Engineer: The problem at this site is to cover exposed hydrophobic side chains on a helix and neighbouring strands while also satisfying backbone groups and charges nearby. The target is a DUF6941 family protein from Cupriavidus plantarum, possibly just one domain of it.

Target sequence: MPDNDRSFNVFYCEDVRLEITGQTSIIGVFNADVNAPSFPVSLPKLCVLVEIETSVDDLLQSLRILVQADSGEVFVDQIVPSEVLAQQSAIASTANFDGLDERRLSFRTQFFVTPFRVAQPTIIRARLLTERGEIKGRALRLSQGDLLPAFGTVTM

Starting minibinder, 93 residues: SEEEKAAEMAELEAEEARLRAELAELNAEIDRLRAEGSPEAKERAKEVFITFAKTAVKAFIVQLKMKRVRGGPTGRPNFGDFISQYMMAFLNQ

Predicted complex (target, then binder):
């Protein structure tokens, strides 16, 4: 049987832009471990771009996107409307997959957390809840340490 | 024929324009409800967002059909991008 596993990719970044040409630009992608010189730390915005891919033979029946800190703060809790998911079969039948290795659909979206504030070192985690259970994405660990270019100092 | 393709493309272009206008109206309504900020407005904003997202996917499907009429590849469809495209243009706050 072909492997129809769903894939889930997550980018934690400073900005996401739609280019005039239709491409998506992901700007300022953070590494998995990010140091801040002190806490609390604040950014005007954190962007979380998520992408789930499915086979046309394994369409999503439900989808909830969660982004939250181990310290308890919830940044994203979004249910993708079932009305959107119901249109996946029409998308699949309309698309031309000629020359592609697999017949797959992507759902990619981004969330802006404005402002992004974290009071203490923690781990930010992204998860999908689907009709088949949970899919874990990569995490972002925020630690106190020597400054790397990802965050500035916060006084509030 | 070329005449049939032109007629189909014209119909698809008209439908896309109609859907784009609807998306603009829905986005403006979401903006107004967010500015109001009451519990009632927040609940209505959820309902309007459902309609917005559904309409955005319909517009995405029309764009796929237009690519098919032109005879080009559609690639791997990314229906989340289409929703994000409209939301970013109107919901950046």

Analyst: The binder's second helix lies against the target helix around V84, Q87 and I91. The loop that follows runs along target S106 to R108. Every structure and verdict here comes from computation, with no affinity measured. Each mutant is compared with the parent, the best design up to that point.

Engineer: What does I50L do in the binder's second helix?

Analyst: The modelled interaction gets weaker. Isoleucine touches target P81 and E83, whereas leucine keeps only P81. Binder F49 also loses P81, and the K54 backbone loses its hydrogen bond to target Q87. Moving the side chain's branch point seems to unsettle this stretch of helix.

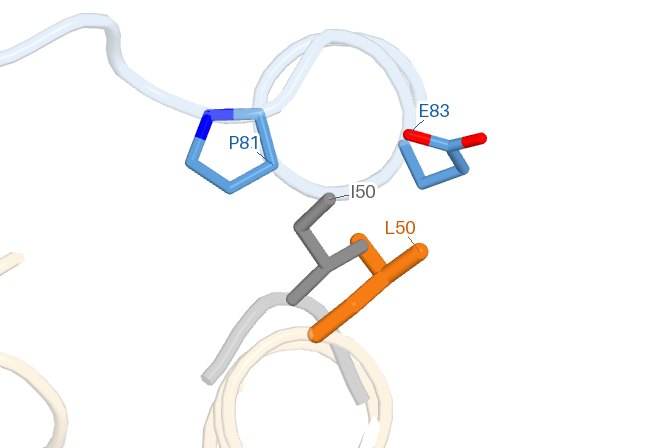
I50L beside target P81 and E83, with the old side chain gray, the new one orange and target residues blue. These views use one predicted model apiece and draw its polar contacts as dashes; the text counts only contacts that most of the models share.

Engineer: And L64M, farther along that helix?

Analyst: It is predicted to be deleterious. Leucine rests against target T94, and the longer, more flexible methionine adds I91 and A95. However, binder D81 loses its backbone hydrogen bond to target R108, so the extra reach may come at the loop's expense.

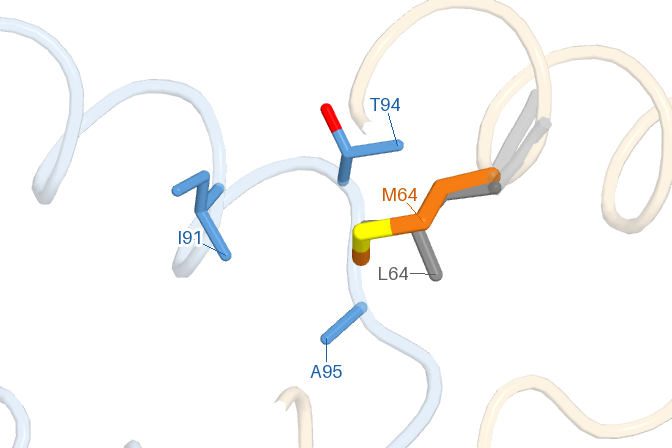
L64M with target I91, T94 and A95.

Engineer: What about N78S in the loop?

Analyst: That is expected to hurt. Asparagine lies against target S106 and R108 and hydrogen-bonds to the R108 backbone. The shorter serine bonds to S106 instead. Binder I61 gains target T94, while V57 loses V84. In this parent, the link to R108 appears useful.

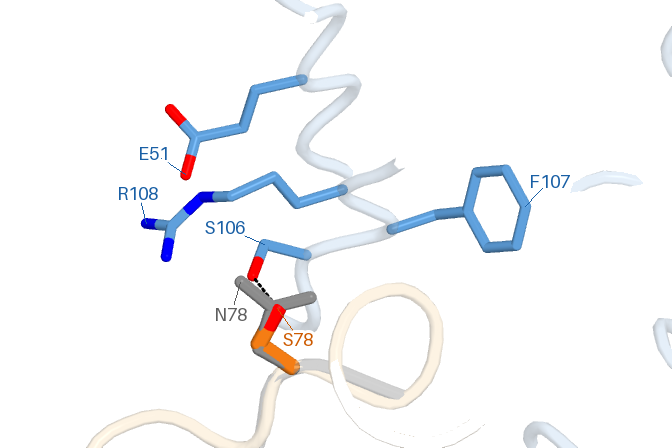
N78S with target E51, S106, F107 and R108.

Engineer: How does K65R fare in the second helix?

Analyst: It is predicted to be neutral. Lysine only grazes target T94, while arginine settles against it. The binder's G72 backbone also bonds to target N96, and binder L91 meets target V76. These additions bring no clear gain, so the parent stays.

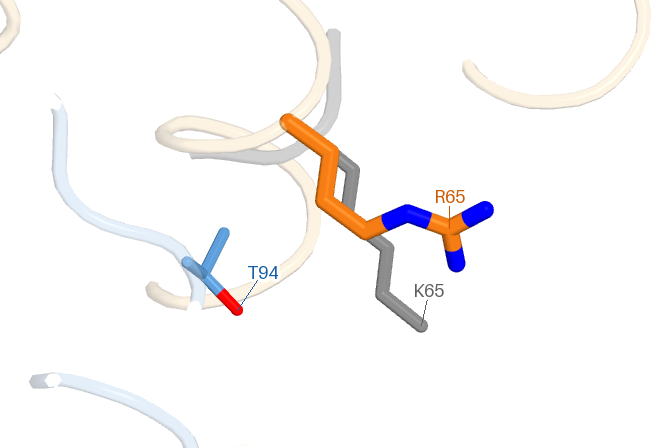
K65R next to target T94.

Engineer: Suppose K54Q in the helix comes with G75L in the loop.

Analyst: The pair is expected to reduce affinity. Glutamine preserves lysine's contact with target E83 and the backbone bond to Q87. Leucine leans on target L100, which glycine only brushes, but binder T74 loses its bond to the target N96 backbone. Lost charge or a stiffer loop could be responsible; the edits are not separated.

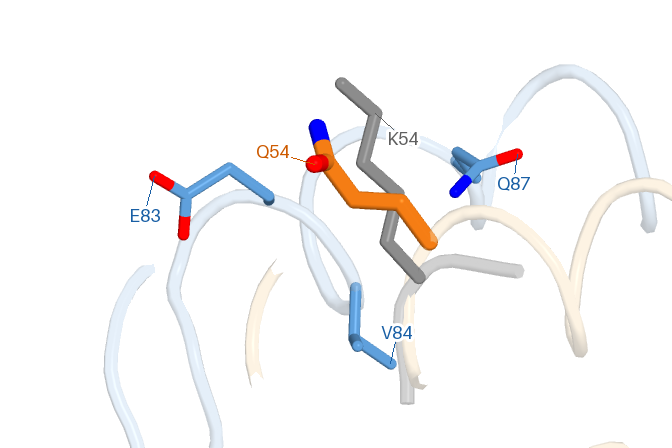
K54Q with target E83, V84 and Q87.

Engineer: What happens with D81A in the loop?

Analyst: The modelled interaction gets stronger, and this mutant becomes the parent. Aspartate makes a salt bridge and a backbone hydrogen bond with target R108, which alanine scarcely reaches. Binder Q85 also loses target L18, but T74 gains a backbone-to-backbone bond with target N96. Salt bridges must repay the cost of shedding water, and the loop may sit better without this one.

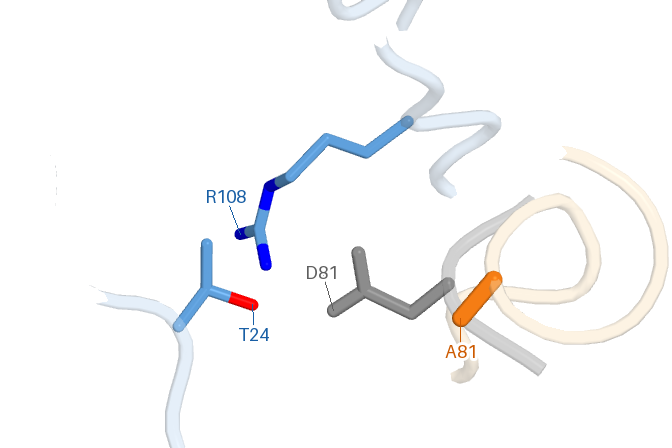
D81A with target T24 and R108.

Engineer: And the loop edits G72L and F82H together?

Analyst: They are predicted to be advantageous, and both carry forward. Position 72 goes from skimming target N96 to bonding with it through the binder backbone. Neither phenylalanine nor histidine at 82 holds a steady target contact, though binder M87 gains target F111. The effect may come through loop shape, and neither edit can take the credit alone.

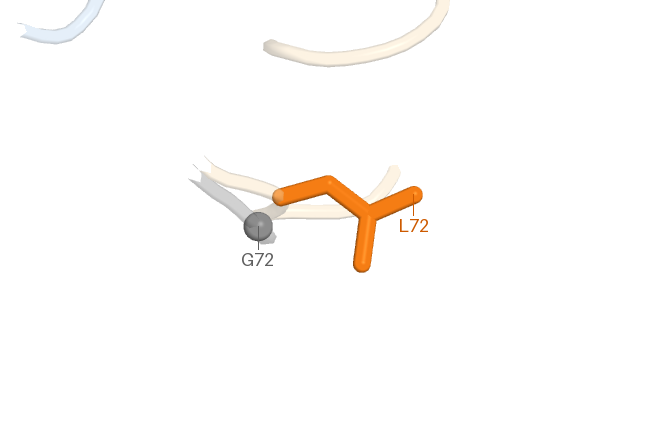
G72L, with no target residue close enough to draw.

Engineer: What does I61V do in the second helix?

Analyst: It is predicted to be severely damaging. Both side chains touch target I91, but valine is one carbon smaller. Farther away, binder F49 loses target P81, I50 loses E83, and K54 loses its backbone bond to Q87. Isoleucine's bulk may set how the whole helix rests on the target.

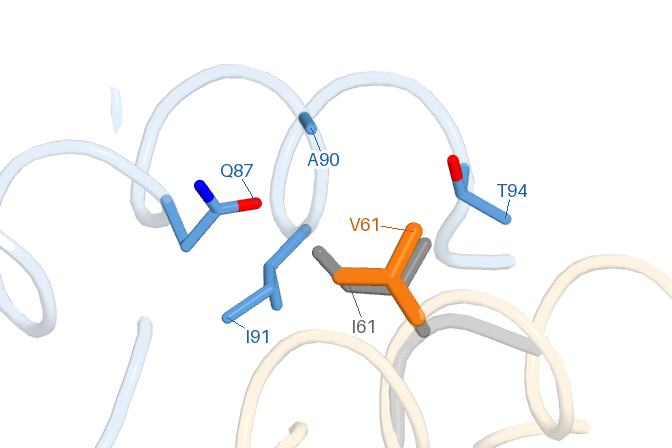
I61V among target Q87, A90, I91 and T94.

Engineer: How about R76Y in the loop?

Analyst: The prediction is that it is tolerated, with no gain. Arginine touches target E53, R104 and L105, forming a salt bridge with E53 but sitting near the like charge of R104. Tyrosine gives up both charge interactions and lies against F97, L100 and R104, while binder M87 loses target F111. The changes seem to cancel, and the parent keeps arginine.

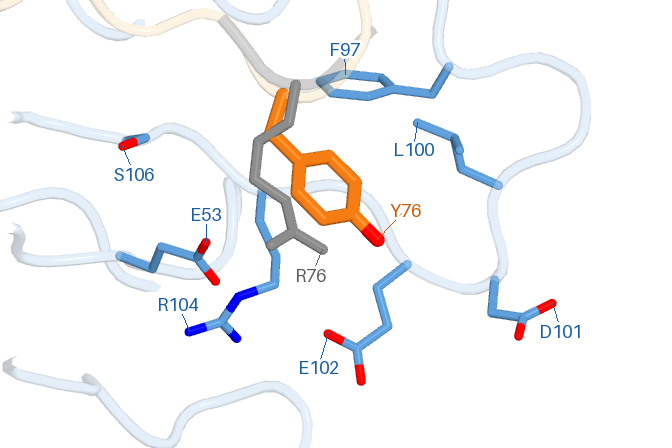
R76Y with target E53, F97, L100, D101, E102, R104 and S106.

Engineer: Take K58R in the helix with F79Y in the loop.

Analyst: The modelled interaction gets much weaker, and the binder can no longer be placed reliably. In the parent, K58 bonds through its backbone to target Q87. F79 nestles among target V84, Q88, I91, L105, S106 and F107 and pairs with the S106 backbone. An added hydroxyl could crowd that largely hydrophobic pocket, but K58R may also contribute.

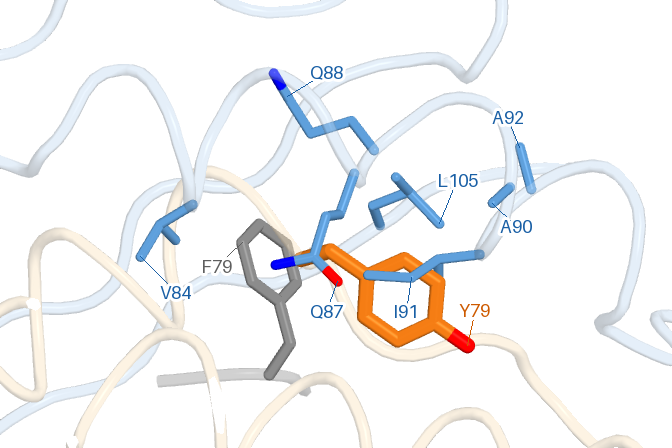
F79Y laid onto the parent's pose, with target V84, Q87, Q88, A90, I91, A92 and L105.

Engineer: And F79D alone?

Analyst: It is expected to reduce affinity sharply, again leaving no trustworthy binding arrangement. Aspartate replaces the ring that joins target helix to strand with a small, charged group. It would probably leave the pocket underfilled and be costly to bury beside target I91 and F107.

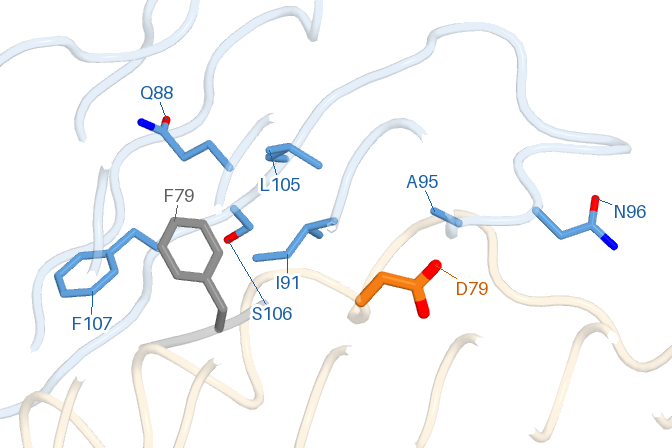
F79D laid onto the parent's pose, with target Q88, I91, A95, N96, L105, S106 and F107.

Engineer: What about K58Q in the helix?

Analyst: The modelled interaction is about the same, so the parent stands. The bond to target Q87 uses the binder backbone, which glutamine supplies just as lysine does. Binder L72 loses its bond to target N96 without an evident penalty.

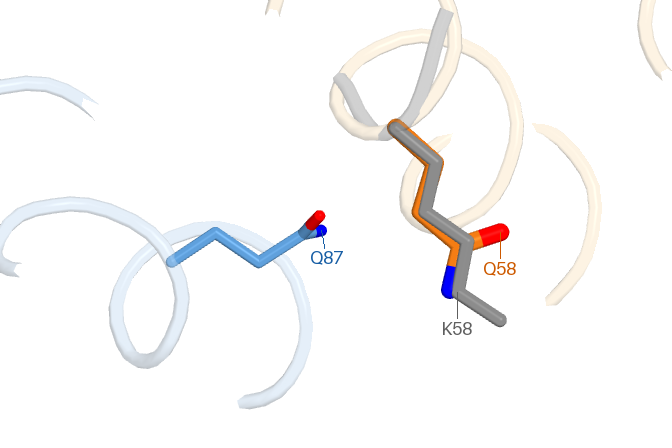
K58Q beside target Q87.

Engineer: How does R76T compare?

Analyst: It is expected to enhance affinity and joins the parent. Threonine keeps contact with target R104 and L105, dropping both the E53 salt bridge and the repulsion from R104. Tyrosine also removes the charge without helping, so that is probably not the whole explanation. Threonine's compact, beta-branched shape may suit an extended backbone beside the strand.

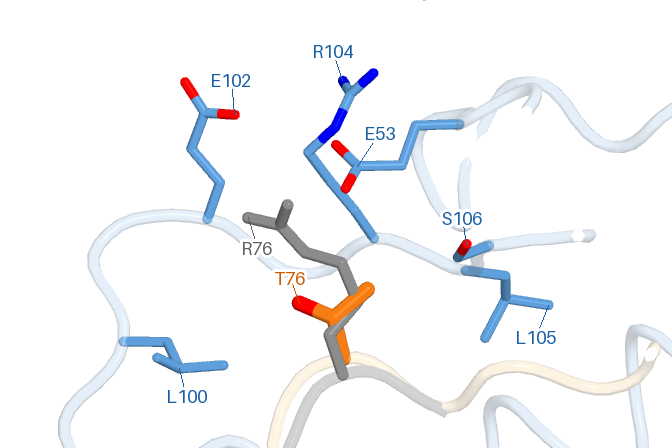
R76T with target E53, L100, E102, R104, L105 and S106.

Engineer: What of A53I in the helix with Q93V at the C-terminus?

Analyst: Together they are expected to hurt. Alanine lightly brushes target P81 and V84, while isoleucine presses on P81. Position 93 has no lasting contact either way. Binder F49 moves from target P81 to Q78, and I50 loses E83. Binder K54 trades its Q87 bond for P81 contact and an E83 salt bridge. Added bulk may shift the helix, though A53I is not isolated.

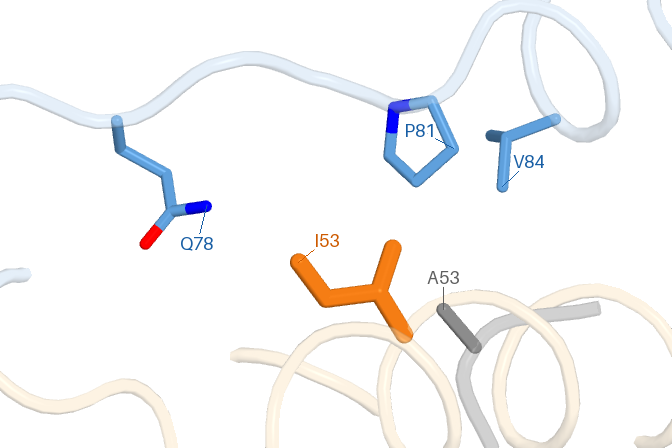
A53I with target Q78, P81 and V84.

Engineer: And M87I in the loop?

Analyst: It is predicted to be neutral and is not kept. Methionine touches target Q78, F107, T109 and F111, whereas isoleucine has no steady partner. The contacts do not explain why that loss costs so little.

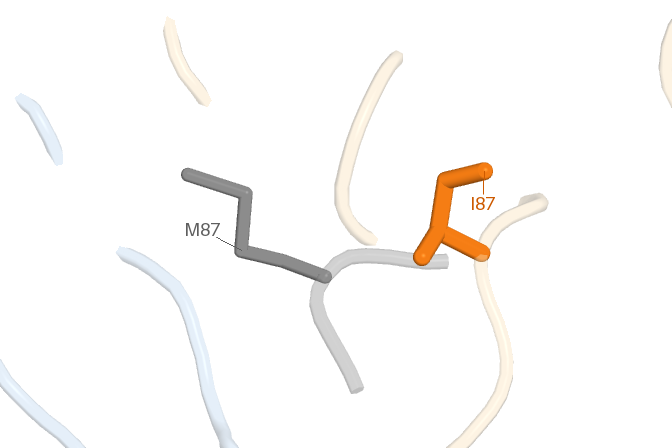
M87I with the old binder laid onto the new pose and no target residue close enough to draw.

Engineer: What does N78S do in the current parent?

Analyst: Here the modelled interaction hardly changes, and asparagine stays. Serine loses the bond to the target R108 backbone and only skims E51, S106 and R108. Binder K58 loses its Q87 bond, and F79 loses target L85 and L105. However, the binder's F79 and G80 backbones gain bonds to target R108 and T109, and V57 gains I91. That compensation may explain the difference from the earlier parent.

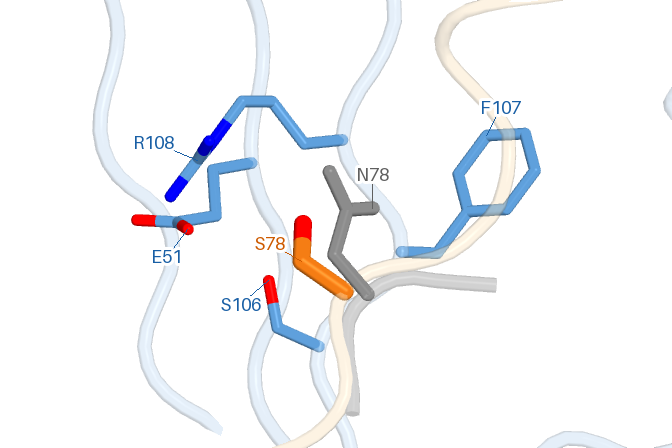
N78S in the current parent, with target E51, S106, F107 and R108.

Engineer: And K58Q with threonine now at 76?

Analyst: Again it is predicted to be tolerated, without improving on the parent. Both residues make the backbone bond to target Q87, which suggests that this lysine's charge matters little.

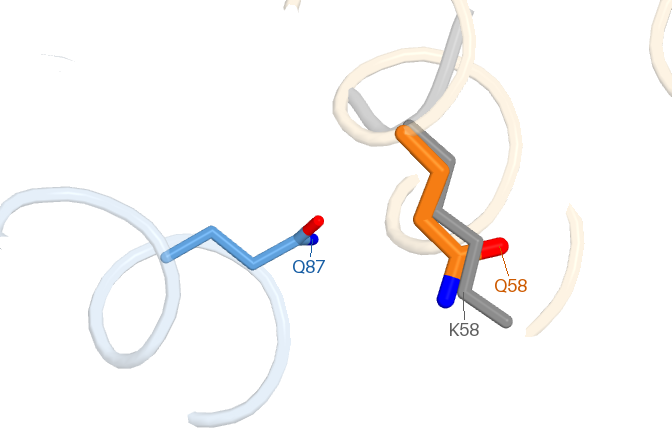
K58Q in the current parent, beside target Q87.

Engineer: Which design comes out best overall?

Analyst: The one carrying G72L, R76T, D81A and F82H, all in the loop. Its modelled interaction is far stronger than that of the start, and its interface is confidently predicted.

Final sequence: SEEEKAAEMAELEAEEARLRAELAELNAEIDRLRAEGSPEAKERAKEVFITFAKTAVKAFIVQLKMKRVRGLPTGTPNFGAHISQYMMAFLNQ

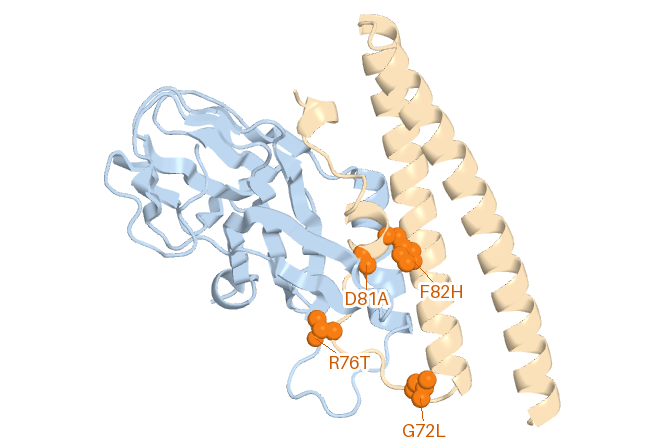
The final complex, with the target pale blue, the binder pale orange and side chains that differ from the start as orange spheres.

Engineer: So what does this target want from a binder?

Analyst: The predictions favor phenylalanine at binder 79, between the target's helix and strand, with binder P77 alongside and both pairing with the target S106 backbone. On the binder helix they favor hydrophobic side chains of particular shapes: I50 against target P81 and E83, I61 against I91, and L64 against T94. A small residue at 53 may help keep that helix seated.

In the loop, they favor compact, uncharged threonine at 76 and alanine at 81 over the original salt bridges. L72 and H82 are favored as a pair, with binder L72 and T74 hydrogen-bonding to target N96. Asparagine is the safer choice at 78, while 58, 65 and 87 allow some variation. The predictions argue most strongly against shrinking I61 or putting a charge at 79, and they caution against adding bulk simply to gain contacts.